Changing a nanobody against canine interleukin-4

The target was interleukin-4 from the dog, Canis lupus familiaris.

Target sequence: HNFNITIKEIIKMLNILTARNDSCMELTVKDVFTAPKNTSDKEIFCRAATVLRQIYTHNCSNRYLRGLYRNLSSMANKTCSMNEIKKSTLKDFLERLKVIMQKKYYRH

Starting nanobody, numbered sequentially rather than by an antibody scheme: EVQLVESGGGLVQPGRSLTLSCAASGFTSIILEMGWYRQAPGKQRELVAAILGRDTEYADSVKGRFTISRDNAKNSIYLQMNSLRPEDTALYYCAANSASDARQYWGQGTQVTVSS

Backbone model:
Amino acid sequence: HNFNITIKEIIKMLNILTARNDSCMELTVKDVFTAPKNTSDKEIFCRAATVLRQIYTHNCSNRYLRGLYRNLSSMANKTCSMNEIKKSTLKDFLERLKVIMQKKYYRH
Amino acid sequence: EVQLVESGGGLVQPGRSLTLSCAASGFTSIILEMGWYRQAPGKQRELVAAILGRDTEYADSVKGRFTISRDNAKNSIYLQMNSLRPEDTALYYCAANSASDARQYWGQGTQVTVSS
């Protein structure tokens, strides 16, 4: 019901986060988006939220990361599988997530 | 190959207006979101305004004063900046995302200086 509004908020938070020169952006994360193409939207949101949850343990929490997590979680499956495929910096991961979200918004 | 070229920056007095332009060239796929960012000395680069399709987003500090627009025929975006304040002084960057890769493209920036 509020899919487009939530995607718009996610993109805004990603724009803010990826524009910053924050040392937390250099943290290594699992890049779950270099993986196979048959992943549902709800699975994508769940995997992204799981990545962000792990970052909280590194003292990198801020209002934009928390907001991003909440928005992703609201659209996610309750559970998802996390297949390790490739590691990236948090910045590179967020940049990939941004383009994925832009594509979803653009198609609607 | 891919280029984003900003123009329209300058020195203006508080309360005055300025229009920034950004022309995109060299993209081989659909350009998704385009936007304006700014960075003042000693501060983090921040989002000013973004446009995706017909939808726009603005930083709270510029809402009601700045307007982003897009001309798809020219692959260009514009930022109309009204009621300029000294706090708007910054290097303004154009940015764009392409559907074909995760890379965000950036221009070299255009300086806006607001001082009396």
């Amino acid at each position: 019901h509020n899919f487009n509004i939530t995607i718009k908020e996610i993109i805004k938070m990603l724009n803010i986060l990826t524009a910053r020169n924050d040392s937390c952006m250099e943290l290594t994360v699992k890049d779950v988006f270099t993986a196979p193409k048959n992943t549902s939207d709800k699975e994508i949101f769940c995997r992204a939220a799981t990545v962000l949850r792990q970052i909280y343990t590194h003292n990198c929490s801020n209002r934009y990361l928390r907001g991003l997590y909440r928005n992703l979680s609201s659209m996610a499956n309750k559970t998802c599988s996390m297949n390790e495929i490739k590691k990236s910096t948090l910045k590179d991961f967020l940049e990939r997530l941004k383009v994925i979200m832009q594509k979803k918004y653009y198609r609607h | 190959e891919v280029q984003l070229v900003e123009s329209g920056g300058g020195l203006v007095q508080p309360g005055r207006s300025l229009t920034l332009s950004c022309a995109a060239s060299g993209f081989t796929s659909i350009i998704l979101e385009m936007g304006w960012y700014r960075q003042a000395p000693g501060k983090q680069r921040e989002l000013v305004a973004a446009i995706l399709g017909r939808d726009t987003e603005y930083a709270d500090s510029v809402k009601g004063r700045f307007t982003i627009s897009r001309d798809n025929a020219k692959n260009s975006i514009y930022l109309q900046m009204n009621s300029l304040r000294p706090e708007d002084t910054a290097l303004y960057y154009c940015a764009a995302n392409s559907a074909s890769d995760a890379r965000q493209y950036w221009g070299q920036g255009t300086q806006v200086t607001v001082s009396s």

All structures and binding effects here are computed predictions, and experiments might show something different.

The first design made the change E33V in CDR1, where the glutamate hydrogen-bonded to target Asn15 and rested against Gln102. Predicted binding was far weaker than for the starting nanobody. No reliable pose emerged, plausibly because valine is short and its side chain cannot form hydrogen bonds.

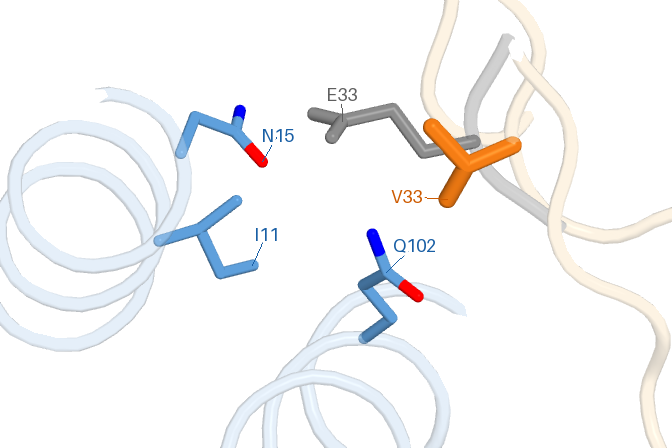
E33V beside target Ile11, Asn15 and Gln102, with the old side chain gray, the new one orange and target residues blue. Throughout, dashed lines are the polar contacts of just the one model drawn; a bond that most other predictions lack is treated as absent in the text.

E33F replaced the same glutamate, the partner of target Asn15 and Gln102, with an aromatic ring. It scored far below the starting nanobody, still the current lead. The binder could not be placed with confidence, suggesting that bulk was no substitute for a polar group between these two amides.

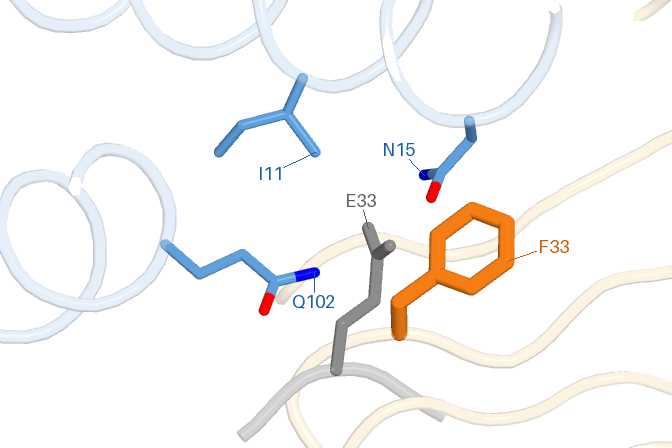
E33F with target Ile11, Asn15 and Gln102.

In CDR3, S98Y enlarged a serine that only grazed target Val99. Predicted binding became much weaker, with no dependable pose. The ring may have crowded the interface or disturbed the loop.

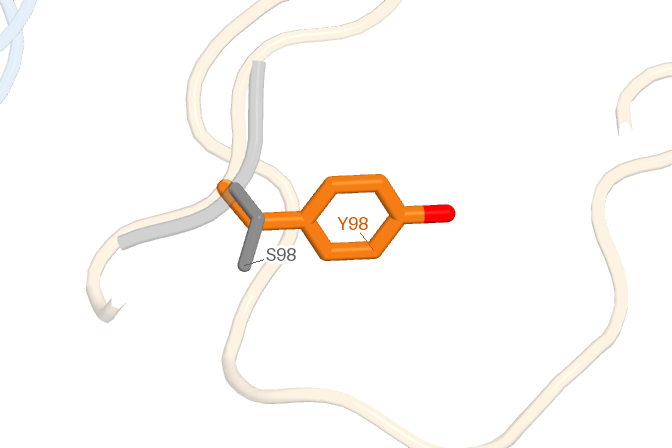
S98Y, with no target residue close enough to draw.

L32Y changed a CDR1 leucine that lay against target Gln102 and Tyr106. This design scored far below the current lead. Its placement was uncertain; perhaps tyrosine was too large for the space leucine filled.

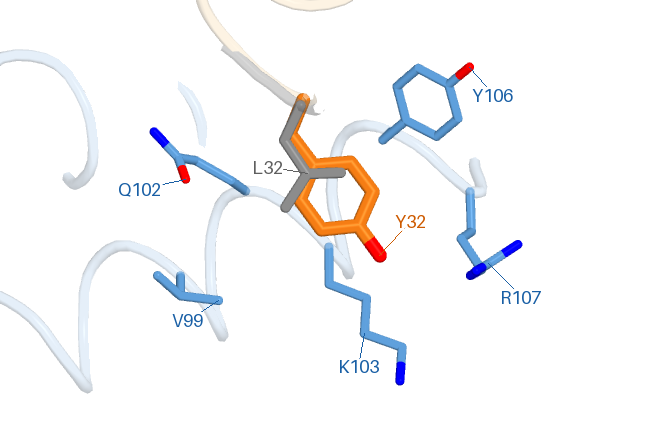
L32Y among target Val99, Gln102, Lys103, Tyr106 and Arg107.

The next design paired L52H with Q104G. In CDR2, Leu52 contacted target Gln102 and Tyr105, while in CDR3, Gln104 hydrogen-bonded to target Lys98. Predicted binding was far weaker. No trustworthy pose remained, and the loss could not be assigned to either change.

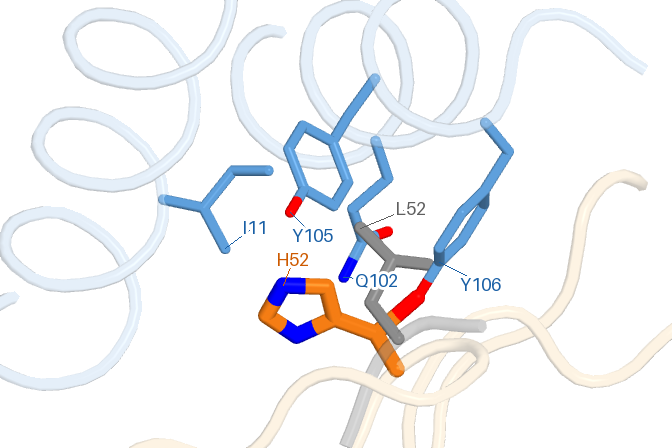
L52H with target Ile11, Gln102, Tyr105 and Tyr106.

L52D alone put an acid in place of the leucine beside target Gln102 and Tyr105. It scored below the current lead. The nanobody adopted a different pose, its Asp52 touching target Tyr56 and hydrogen-bonding to Ser61. The original patch probably suited a nonpolar side chain better than a charge, which is costly to bury.

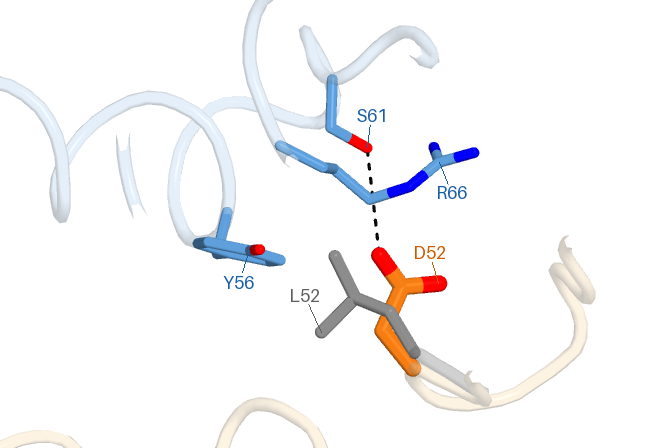
L52D near target Tyr56, Ser61 and Arg66, with the old binder laid onto the new pose.

Q104K changed the glutamine that hydrogen-bonded to target Lys98. Predicted binding was weaker. The new lysine formed a hydrogen bond to target Thr18 and a salt bridge to Glu95, but sat near the positive Lys98. That repulsion, with lost contacts from binder Leu32 and Thr56, may have outweighed the gains.

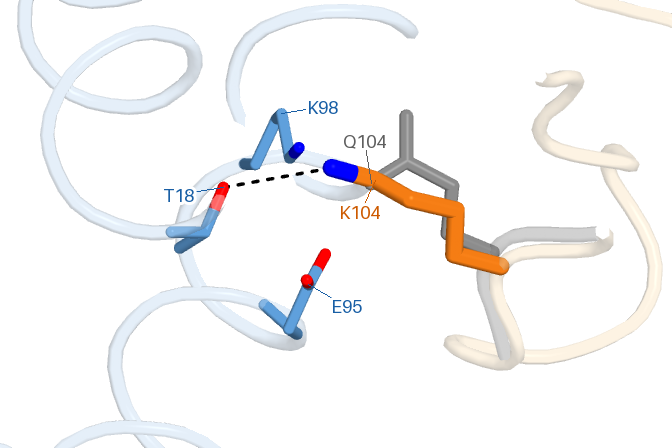
Q104K with target Thr18, Glu95 and Lys98.

D101L replaced a CDR3 aspartate that brushed target Val99. The design scored above the starting nanobody and became the current lead. Leucine also made little contact with Val99, but binder Gln44 now touched target Arg20, and binder Arg45 hydrogen-bonded to the backbone of target Ala19. The local contacts did not explain the gain.

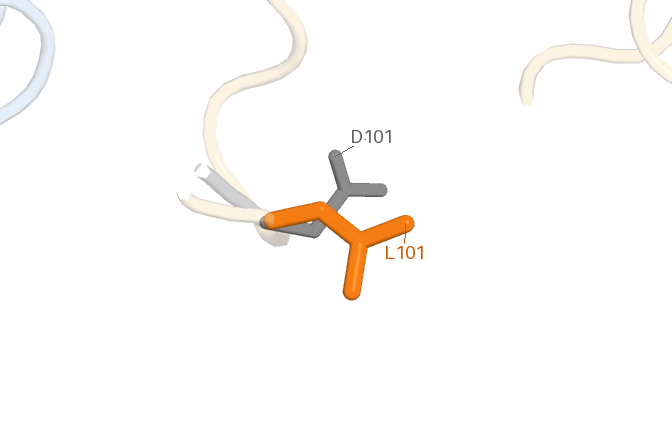
D101L, with no target residue within drawing distance.

With Leu101 carried forward, R103H changed a CDR3 arginine that lightly touched target Glu95. The result was weaker predicted binding. Histidine held no steady target contact, and although some contacts appeared elsewhere, others vanished, including the bond from binder Arg45 to target Ala19. A long, positive side chain may suit the acidic surface nearby.

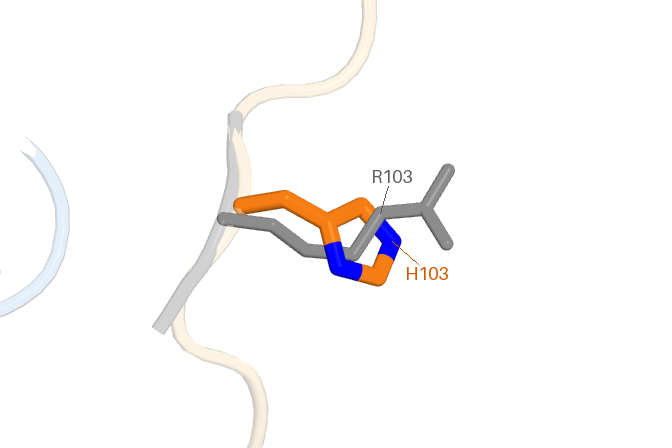
R103H, with no target residue near enough to show.

L52Q and A102D came together. Binder Leu52 lay against target Gln102 and Tyr105, and CDR3 Ala102 against target Arg96. The pair scored far below the current lead and gave no credible pose. This fitted a nonpolar preference at position 52, though the new aspartate could also have contributed.

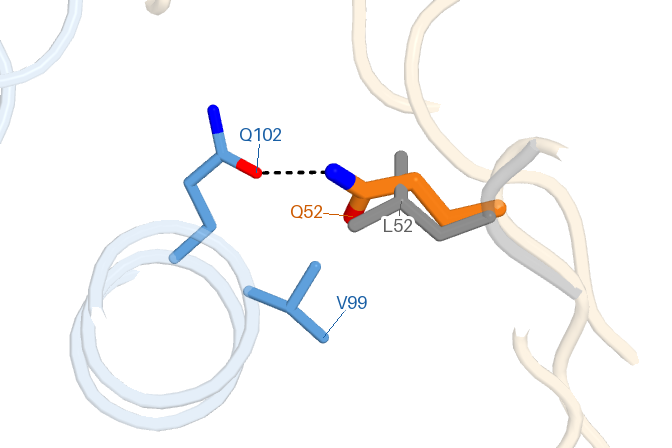
L52Q near target Val99 and Gln102, with the old binder laid onto the new pose.

E33D shortened the glutamate that, in the current lead, hydrogen-bonded to target Asn15 and Gln102 and leaned on the latter. Predicted binding was much weaker. Aspartate kept both bonds, but the surrounding contacts rearranged: some formed, while binder Tyr37 lost target Asn15 and binder Leu52 lost target Gln102. Taken with the valine and phenylalanine results, this suggested that glutamate's reach mattered along with its polarity.

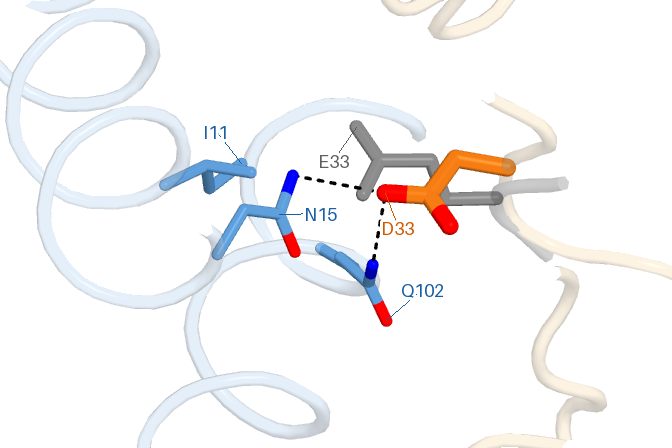
E33D with target Ile11, Asn15 and Gln102.

E57R reversed the charge of a CDR2 glutamate that formed salt bridges with target Lys8 and Lys12. It scored far below the current lead. The pose shifted, leaving the arginine bonded to target Asn15 and near Lys98, while binder Glu33 and Tyr37 lost their hydrogen bonds. Repulsion from the lysine pair probably displaced the nanobody.

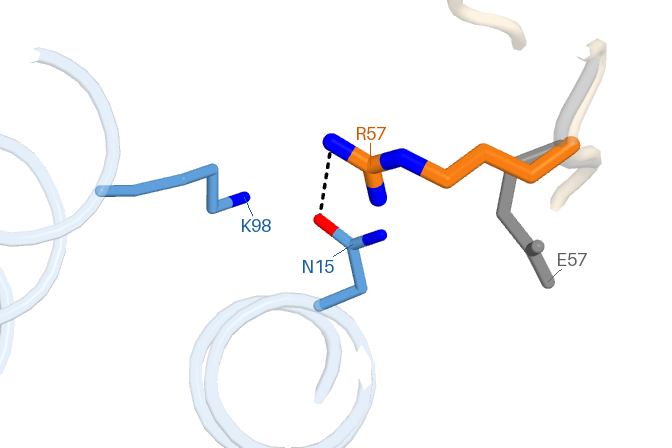
E57R near target Asn15 and Lys98, with the old binder laid onto the new pose.

A99E and Q104E added two acids to CDR3. The backbone of binder Ala99 had bonded to target Lys103, and binder Gln104 to target Lys98. Predicted binding was far weaker, with no convincing pose. Nearby lysines evidently did not guarantee useful salt bridges, and neither change could be blamed alone.

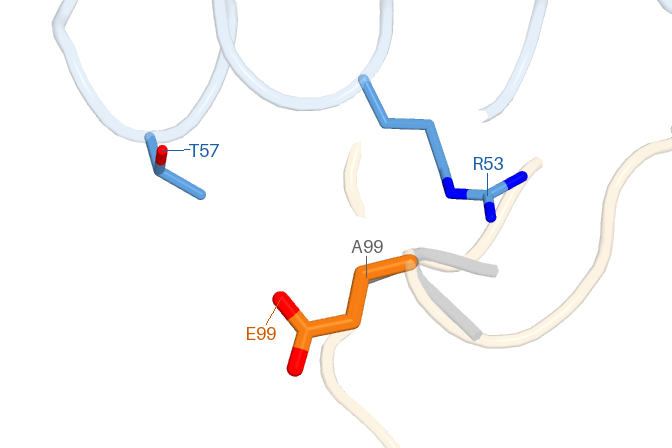
A99E near target Arg53 and Thr57, with the old binder laid onto the new pose.

A102R lengthened the alanine resting against target Arg96. Predicted binding was stronger, making this the current lead. The new arginine sat near the like charge of Arg96, which did not explain the improvement. The effect may have been indirect: binder Ile30 gained contact with target Tyr106 and binder Glu57 with target Lys8, though other packing was lost.

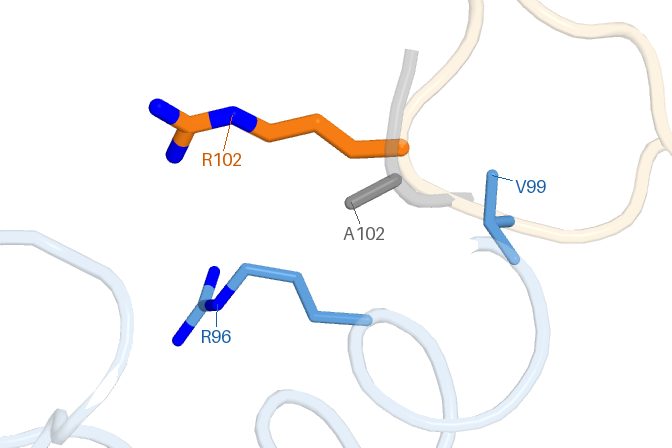
A102R with target Arg96 and Val99.

On the nanobody carrying Leu101 and Arg102, A99Y changed the alanine whose backbone bonded to target Lys103. It scored about level with the current lead and was not kept. Tyrosine preserved the bond and lay against Lys103, but packing lost elsewhere may have offset the gains.

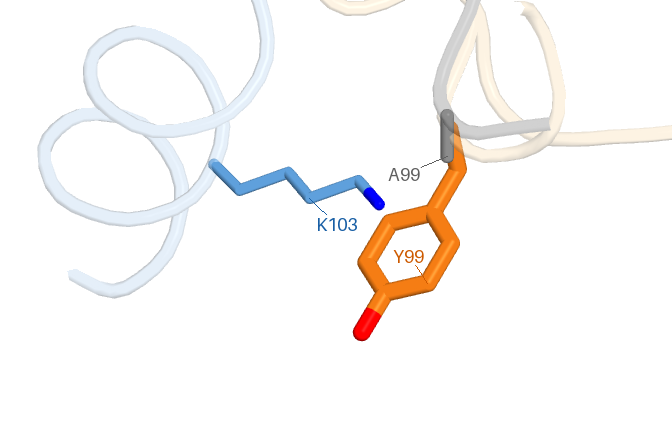
A99Y with target Lys103.

I30R and Q104A were then combined. In CDR1, Ile30 touched target Tyr106, while binder Gln104 still bonded to target Lys98. The design scored above the current lead and replaced it. Binder Arg30 stayed against Tyr106, and the backbone of Ala104 bonded to target Glu95. Binder Leu32 and Leu52 gained backbone hydrogen bonds to target Tyr106 and Tyr105, respectively. A closer fit around these tyrosines may have outweighed bonds lost at target Asn15 and Lys8, but neither change was tested alone.

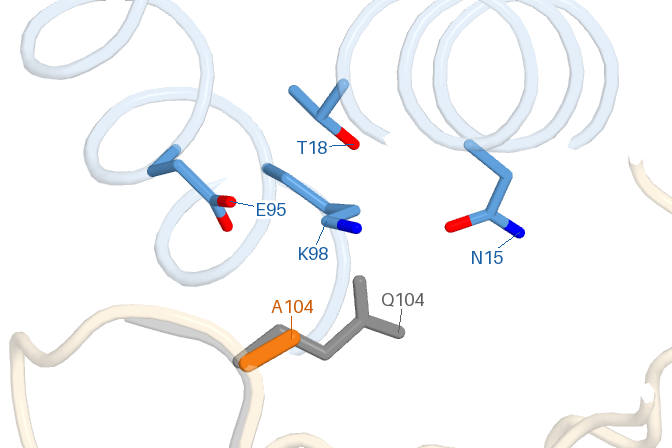
Q104A with target Asn15, Thr18, Glu95 and Lys98.

L101D restored the original aspartate where leucine skimmed target Val99. Predicted binding was essentially unchanged, and the current lead kept its leucine. Aspartate scarcely touched Val99 either; binder Arg102 approached target Lys86 and Arg96, and binder Ala104 lost its bond to target Glu95. Leucine's earlier advantage apparently depended on the surrounding sequence.

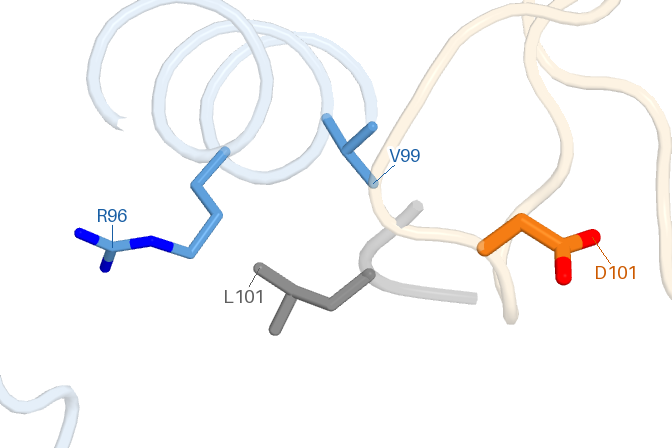
L101D with target Arg96 and Val99.

The best design overall carried I30R, D101L, A102R and Q104A. It scored far above the starting nanobody, and its interface was predicted with confidence.

Final sequence: EVQLVESGGGLVQPGRSLTLSCAASGFTSRILEMGWYRQAPGKQRELVAAILGRDTEYADSVKGRFTISRDNAKNSIYLQMNSLRPEDTALYYCAANSASLRRAYWGQGTQVTVSS

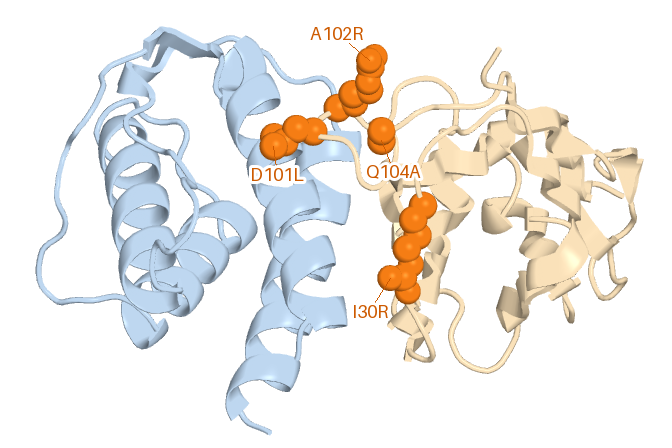
The final complex, with the target pale blue, the binder pale orange and side chains that differ from the start as orange spheres.

For this target, the predictions favored keeping the central contacts. These called for glutamate at binder position 33 to reach target Asn15 and Gln102, leucines at 32 and 52 against the patch formed by target Gln102, Tyr105 and Tyr106, and an acid at 57 facing target Lys8 and Lys12. Binder Asp55 and Asn97 added polar bonds, while framework residues covered target Ile16 and Ala19 through Asn21.

Around that center, the predictions favored a small serine at binder position 98, arginines at 102 and 103, and Arg30 together with Ala104; leucine at 101 was dispensable in the end. They disfavored shortening Glu33 or making it nonpolar, tyrosine at 32 or 98, aspartate and possibly other polar residues at 52, a positive charge at 57 or 104, and paired acids at 99 and 104.